# Tuning an antibody against an inorganic diphosphatase

A histidine sits between an alanine and a proline, in a loop of an inorganic diphosphatase from Eubacteriales. That loop is part of the site an antibody Fv addresses here, one set of mutations at a time.

Target: MKRSVTVIVDRPLGSTHPAHPGLVYPVNYGYVPGVIAADGEEQDAYILGSDEPVRQFTGVLAAVVYRRDDVEEKWVVVPVDADFTEAEIARLIDFQEQYFNSTVHLCGD

Starting design: VH: QVQLVESGGNVVQPGRSLRLSCTASGFTFSDHSMHWVRQAPDKGLEWVAIIDPKTNKKFYADSVKGRFTISRDNSKDTLYLQMNSLRAEDTAVYYCAKEAKGTGPHVYMDVWGQGTTVTVSS VL: DIQMTQSPSTLSASVGDRVTITCRASQSVKKYLAWYQQKPGKAPKLLIYKASSLESGVPSRFSGSGSGTEFTLTISGLQPDDFATYYCQQSYDRITFGQGTKVEIK

This is the structural model for those sequences.
């Protein structure tokens, strides 16, 4: 049973990063309230499997993104019963992860 | 050696126009977002504008939006700032700045020019 | 807009001192923070990016820390070359600078 997670979206699907005109978010991106990451901030998360911009999303933790050149991890949250492979996740988050040395690890194995 | 050299600063009356240039050397200009940042006399730094190297998409500070236009000519390794309807509060040293590459969503400027001075006064 | 407030506005210190400059954001900017040094009549120079990463060629006596709303720049063993004004800059939501902190050497 995968962990239930609620993400607050601060980068809605289709939005442009306010400081970076070339960075458009093809997925909803946000943070998990109450989960404190290694940097002391709330845990960042990608939302996959949602095709509309949202302000909030409740799903399950499907994967963790580890960045070798950064201390930060990112979570990947998906709808209940959605199936994503590591390769599919990697492609969907590459718009931002392409700038880091990162790997995707599925949860629940 | 990475270098940015601004030019085109001048003393002009309010309501007039001015075009600044910034010539780049020592790096692949077409790979980098470029910025204008200004500093009024005895004041802090104020970000003005950014232009993306691939899409040519642009953002402006609210204080200059609709009056200033950032542009680039990658064949000449040159960045421009067209400043229309100039106001006294636009008086500043204008810096050209190169965004650091390979940093993802973070935006910071790793190389700056020497600046060019614009004075808007009646 | 996210306001970046630096403190102190001015400080005086002696060569060899440990100096700490604070930058506070009006809302979380996570780690989207850089520090710059500017000497009189010169352009700013990047010191720190991503809140704590030291730019190449910057002396190791400079360090940055913090995340969210509170950040510090520390100079351990202040040198004469460090007399300057220091600015923080966020890029989480648009781009804004702090008002600056002037470091004067006694």

Every structure and outcome below is a computer prediction, with nothing measured. HC and LC mark the antibody's heavy and light chains, each numbered sequentially.

## Step 1: LC Tyr92Gln

LC Tyr92, in CDR-L3, hydrogen-bonds to target Asp10 and, through its backbone, to target Arg11. Does glutamine make a better or worse predicted binder?

Prediction: Neither; it stays comparable. Glutamine only grazes target Arg11, His17 and Pro18, while LC Arg94 gains a backbone bond to target Pro18, perhaps compensating. The starting design stays.

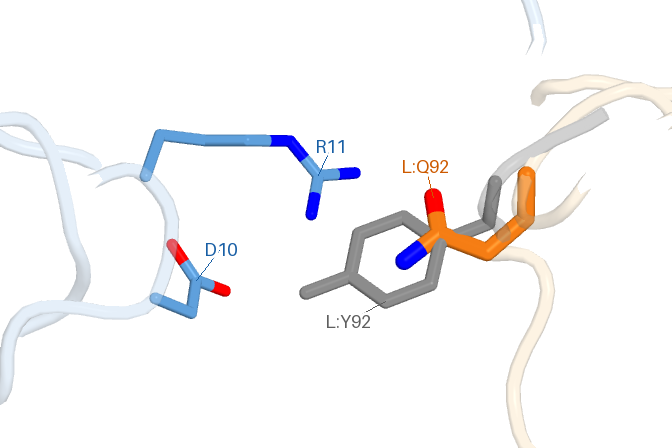
LC Tyr92Gln near target Asp10 and Arg11, with the old side chain gray, the new one orange and target residues blue. The close-ups each come from a single predicted structure, whose polar contacts are dashed; only those that persist from model to model count as bonds in the text.

## Step 2: HC Phe59Tyr + LC Ser28Asp

HC Phe59 rests against target Pro18, Ala19 and Pro21; LC Ser28 brushes target Glu41. Does this pair improve predicted affinity?

Prediction: No, affinity is far poorer, and no reliable complex emerges. The added hydroxyl may suit the nonpolar patch badly, or aspartate may repel target Glu41.

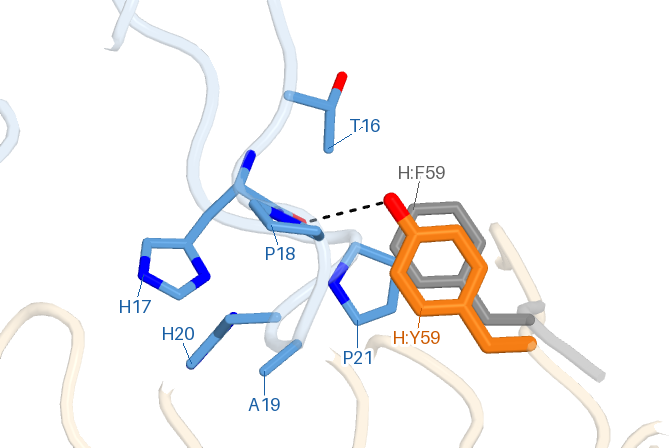
HC Phe59Tyr beside target Thr16 through Pro21.

## Step 3: HC Thr103Leu + LC Ser91Tyr + LC Tyr92Leu

HC Thr103 skims target Tyr99 and Phe100, LC Ser91 skims target His17 and Ala19, and LC Tyr92 bonds to target Asp10 and Arg11. How do these mutations change modelled binding?

Prediction: They erode it. The placement becomes uncertain, possibly because two small residues grow bulky.

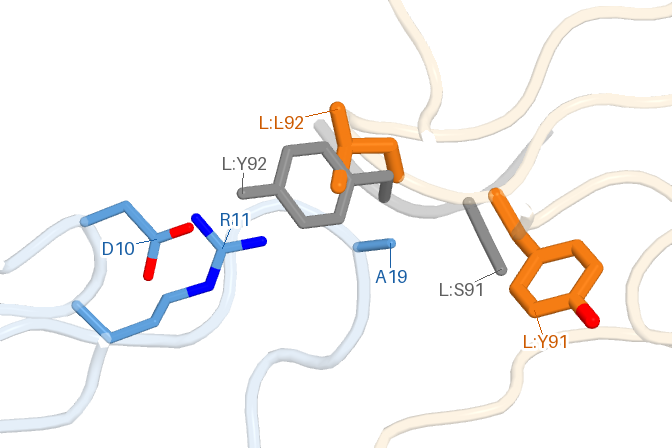
LC Tyr92Leu and Ser91Tyr with target Asp10, Arg11 and Ala19.

## Step 4: HC Gly104Leu + LC Tyr92Ser + LC Arg94Leu

HC Gly104 lightly touches target His20, Tyr99 and Phe100. LC Tyr92 engages target Asp10 and Arg11, and LC Arg94 grazes target Pro18 and Ala19. Does this variant retain less predicted affinity?

Prediction: Yes, far less, with no dependable binding geometry. Leucine might crowd the glycine's spot, though any of the three could be responsible.

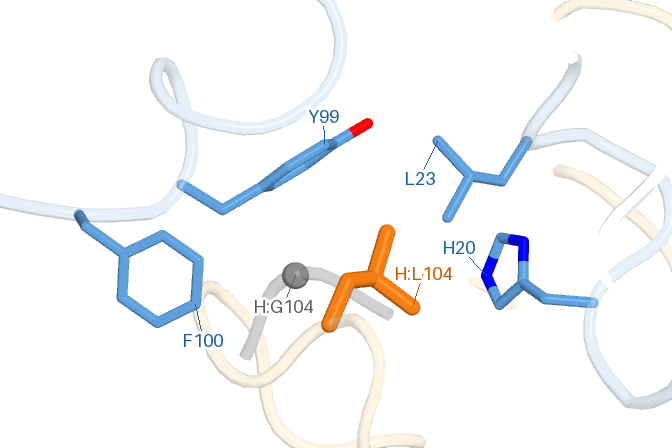
HC Gly104Leu among target His20, Leu23, Tyr99 and Phe100.

## Step 5: HC Gly102Phe + LC Lys30His

HC Gly102 just reaches target Tyr99, while LC Lys30 forms salt bridges with target Asp10 and Asp44. What happens to computed binding strength?

Prediction: It decreases sharply, leaving the complex unresolved. Mostly neutral histidine is probably a poor partner for two acids, and phenylalanine may not fit.

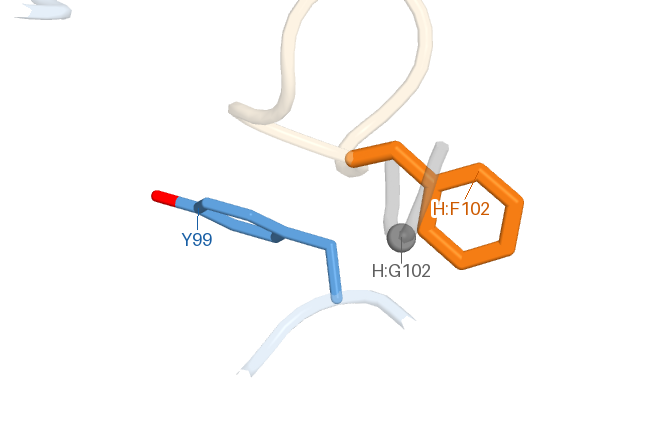
HC Gly102Phe next to target Tyr99.

## Step 6: HC Lys58Arg + LC Tyr92Arg

HC Lys58 makes glancing contact with target Pro21, and LC Tyr92 lies against target Arg11. Which is predicted to bind more tightly, this variant or the best design so far?

Prediction: The best design so far. The variant has no trustworthy placement; arginine at LC 92 could be repelled by target Arg11.

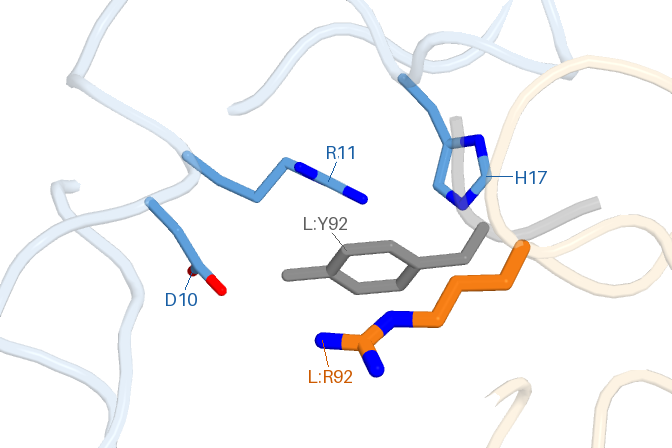
LC Tyr92Arg with target Asp10, Arg11 and His17.

## Step 7: LC Tyr92Arg + LC Arg94Pro

LC Tyr92 bonds to target Asp10 and Arg11, and LC Arg94 skirts target Pro18 and Ala19. Is the predicted binder better or worse with both replaced?

Prediction: Much worse, again without a settled complex. Proline may distort CDR-L3 on top of any charge repulsion. The starting design still leads.

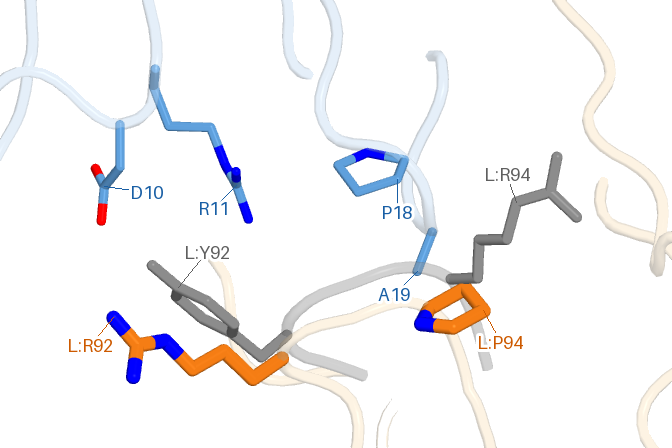
LC Tyr92Arg and Arg94Pro with target Asp10, Arg11, Pro18 and Ala19.

## Step 8: HC Thr103Ser + HC His106Tyr

In CDR-H3, HC Thr103 brushes target Tyr99 and Phe100, while HC His106 has no consistent partner. Does this pair give better predicted affinity?

Prediction: Yes, far better. HC Tyr106 hydrogen-bonds to target Glu72 and leans on target Phe100, which HC Ser103 only grazes. Tyrosine's ring and hydroxyl plausibly explain the gain, although neither mutation is tested alone. Both carry forward.

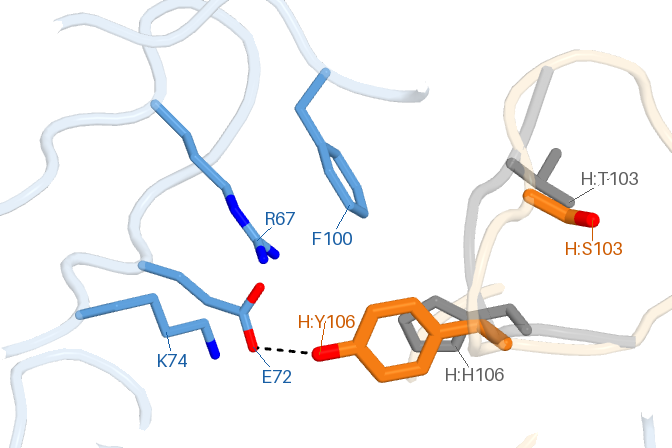
HC His106Tyr and Thr103Ser with target Arg67, Glu72, Lys74 and Phe100.

## Step 9: HC Lys57Tyr + LC Lys30Ile + LC Lys50Ile

HC Lys57 lies against target Pro21. LC Lys30 pairs with target Asp10 and Asp44, and LC Lys50 now pairs with target Asp70. How does replacing these lysines change modelled binding?

Prediction: It erodes binding severely, and no convincing complex forms. Isoleucine cannot make salt bridges, a likely cost on this acidic surface.

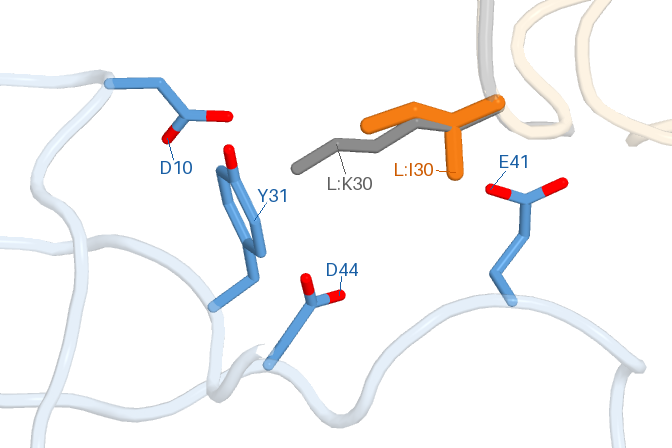
LC Lys30Ile, overlaid on the earlier design's pose, with target Asp10, Tyr31, Glu41 and Asp44.

## Step 10: HC Lys58Arg

HC Lys58 sits at the fringe, grazing target Pro21. Does the arginine variant retain less predicted affinity?

Prediction: No, about the same. Arginine keeps the charge and the faint contact, which suggests LC Tyr92Arg caused the loss in step 6. Lysine stays.

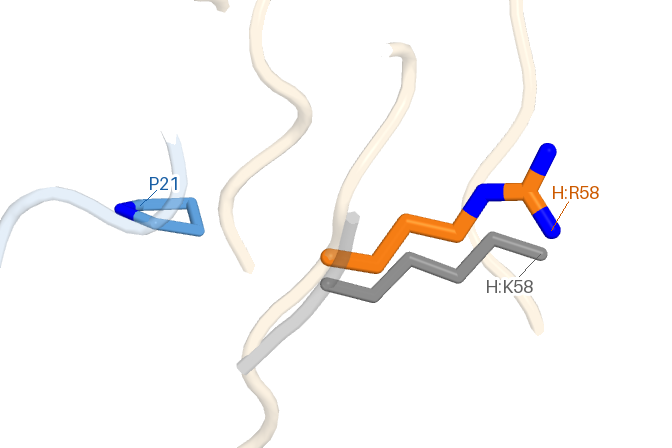
HC Lys58Arg beside target Pro21.

## Step 11: HC Ser33Thr + HC Asp52Leu + HC Phe59Tyr

HC Ser33 brushes target His20, HC Asp52 rests on target Gly22, and HC Phe59 covers target Pro18, Ala19 and Pro21. What is the impact on computed binding strength?

Prediction: It decreases greatly, and the placement is unreliable. Each replacement is bulkier and could crowd the target loop. HC Phe59Tyr has now appeared in two large losses, though never alone.

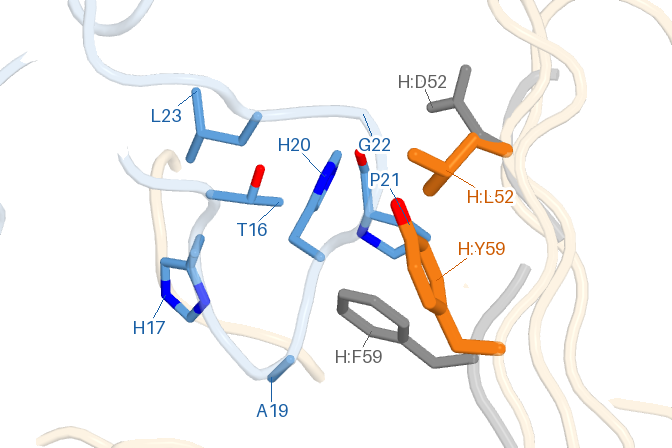
HC Phe59Tyr and Asp52Leu, overlaid on the earlier design's pose, along the target loop including Ala19, Pro21 and Gly22.

## Step 12: HC Ile50Leu + LC Ile95Met

HC Ile50 presses on target Pro21, and LC Ile95 on target Ala19. Which should bind more tightly in the model, this variant or the best design so far?

Prediction: The best design so far, by a wide margin. Both contacts survive and hydrogen bonds appear to the target backbone at Gly22 and Pro18, but HC Tyr106 loses its bond to target Glu72. Altered side-chain shapes may shift the fit.

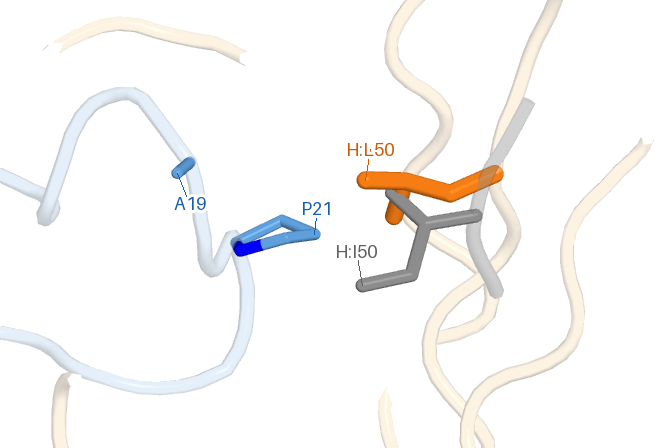
HC Ile50Leu with target Ala19 and Pro21.

## Step 13: LC Arg94Val

LC Arg94 has only light contact with target Pro18 and Ala19. Does valine make a better or worse predicted binder?

Prediction: A better binder. Valine itself merely grazes target Pro18, but LC Asp93 now packs there, HC Gly104 gains a backbone bond to target His20, and HC Phe59 trades target Ala19 for Thr16. A compact side chain may let the loops settle. Valine carries forward.

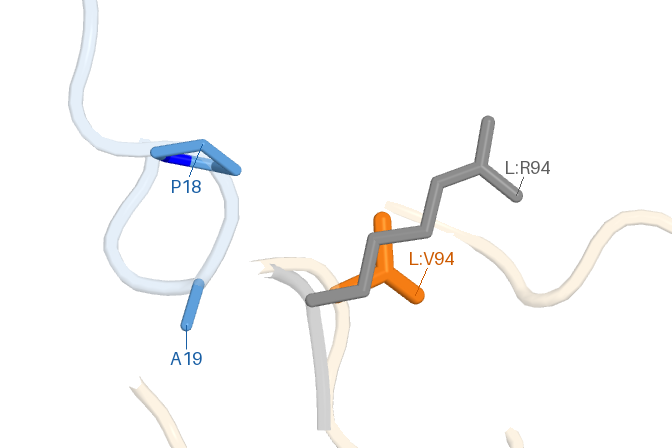
LC Arg94Val near target Pro18 and Ala19.

## Step 14: HC Ser33Asp + HC Glu99Met + HC Ser103Ala

HC Ser33 and HC Glu99 both skim target His20, and HC Ser103 skims target Phe100. Does this trio improve predicted affinity?

Prediction: Yes, affinity is better. HC Asp33 hydrogen-bonds to target His20 and HC Met99 packs against it, while HC Ala103 stays peripheral. Giving the histidine both a polar partner and a nonpolar cushion probably helps, though individual contributions are unknown. All three carry forward.

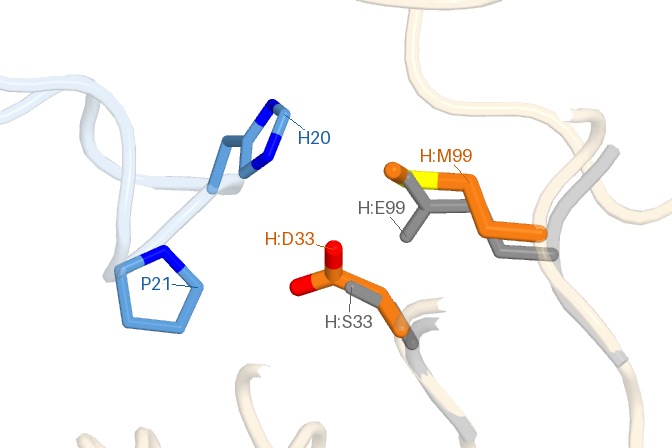
HC Ser33Asp and Glu99Met with target His20 and Pro21.

## Step 15: HC Asp52Asn

HC Asp52 sits against target Gly22. How does asparagine change modelled binding?

Prediction: It leaves binding about as is. Asparagine lightly touches target Pro21 and Gly22, suggesting the charge matters little here. Aspartate stays.

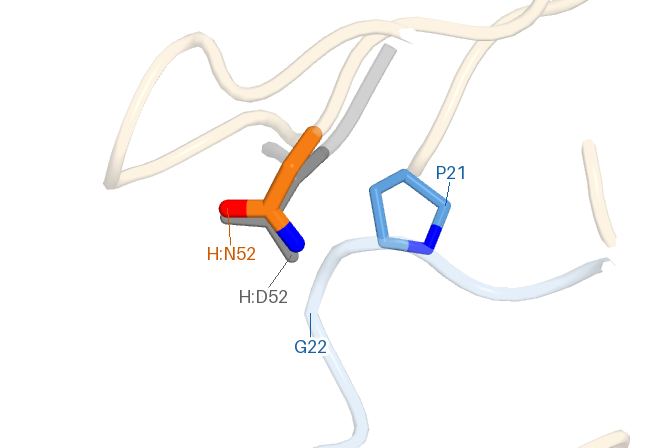
HC Asp52Asn with target Pro21 and Gly22.

## Step 16: HC Ile50Pro + HC Ala103Gly + LC Tyr32Trp

HC Ile50 packs against target Pro21, HC Ala103 grazes target Phe100, and LC Tyr32 grazes target Arg11 and His17. Does this variant retain less predicted affinity?

Prediction: Yes, far less. HC Pro50 keeps its contact, LC Trp32 packs on target His17, and HC Lys57 bonds to target Thr16. However, HC Gly103 drifts out of contact, and HC Gly104 and Pro105 lose backbone bonds to target His20 and His17. CDR-H3 may have been displaced.

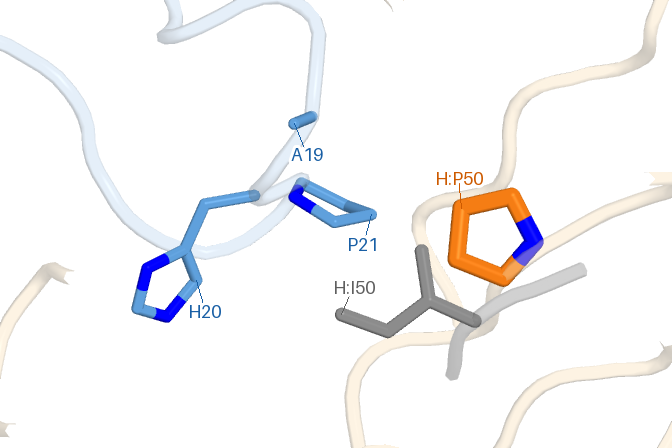
HC Ile50Pro with target Ala19, His20 and Pro21.

## Step 17: HC Asp33Asn + HC Asp52Glu + LC Ser91Asp

HC Asp33 bonds to target His20, HC Asp52 meets target Gly22, and LC Ser91 brushes target His17 and Ala19. What happens to computed binding strength?

Prediction: It decreases steeply. HC Glu52 packs on target Pro21 and Gly22, and LC Asp91 remains marginal. HC Asn33 and Gly104 both lack their positions' former bonds to target His20, and HC Tyr106 leaves target Phe100. The looser hold on the histidine may be the cost.

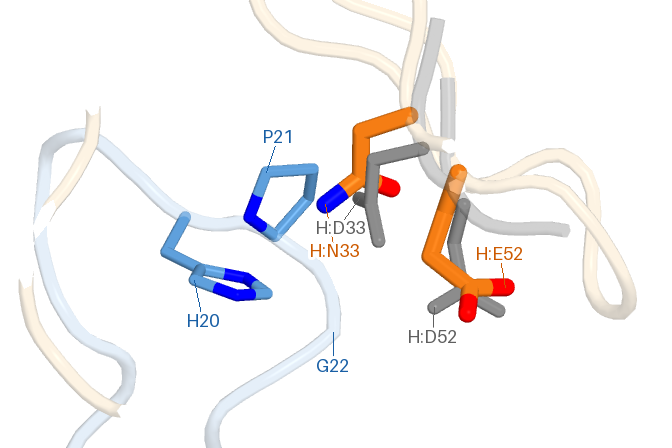
HC Asp52Glu and Asp33Asn with target His20, Pro21 and Gly22.

## Step 18: HC Gly104Asn

HC Gly104 hydrogen-bonds to target His20 through its backbone. Which is predicted to bind more tightly, the asparagine variant or the best design so far?

Prediction: The best design so far, by a long way. Asparagine bonds to target His20 and packs on target Leu23 and Tyr99, but HC Pro105 loses target Leu23, HC Tyr106 loses target Phe100, and LC Asp93 loses target Pro18. A side chain here seems to push its neighbors away, consistent with leucine in step 4.

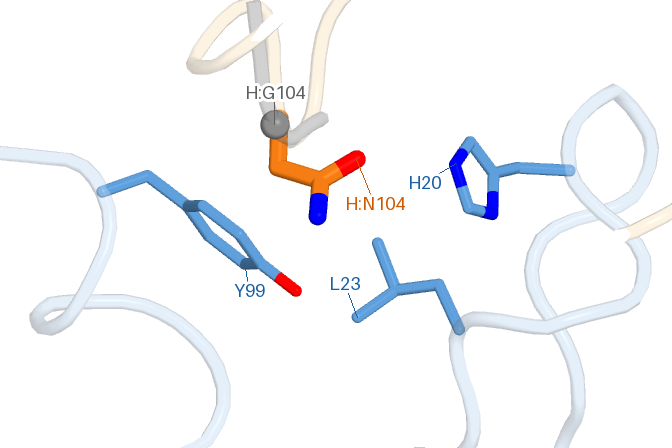
HC Gly104Asn with target His20, Leu23 and Tyr99.

## The resulting design

The step 14 design is the overall best, with a confidently modelled interface and far better predicted binding than the start. It carries HC Ser33Asp + HC Glu99Met + HC Thr103Ala + HC His106Tyr + LC Arg94Val.

Final design: VH: QVQLVESGGNVVQPGRSLRLSCTASGFTFSDHDMHWVRQAPDKGLEWVAIIDPKTNKKFYADSVKGRFTISRDNSKDTLYLQMNSLRAEDTAVYYCAKMAKGAGPYVYMDVWGQGTTVTVSS VL: DIQMTQSPSTLSASVGDRVTITCRASQSVKKYLAWYQQKPGKAPKLLIYKASSLESGVPSRFSGSGSGTEFTLTISGLQPDDFATYYCQQSYDVITFGQGTKVEIK

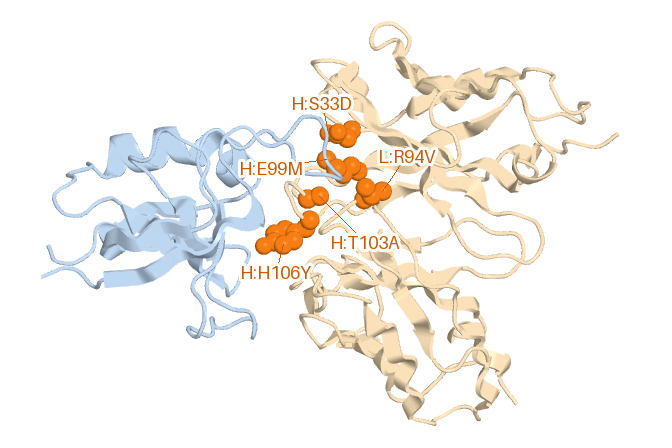
The whole final complex, target pale blue and binder pale orange, with side chains that differ from the start as orange spheres.

## What this target wants

The predictions favor surrounding target His20 with aspartate at HC 33, methionine at HC 99 and the backbone of HC Gly104. Nearby target Pro18, Ala19 and Pro21 suit the nonpolar shapes of HC Ile50, HC Phe59 and LC Ile95, with compact valine alongside at LC 94.

They also favor tyrosine at HC 106, reaching both target Glu72 and Phe100, and lysines at LC 30 and 50 facing target Asp10, Asp44 and Asp70. Arginine at HC 58, asparagine at HC 52 and glutamine at LC 92 each appear tolerated.

The clearest thing to avoid is replacing HC Gly104. Evidence from combined mutations also argues against removing those LC lysines, putting arginine at LC 92, or reshaping the residues that cradle target Pro21.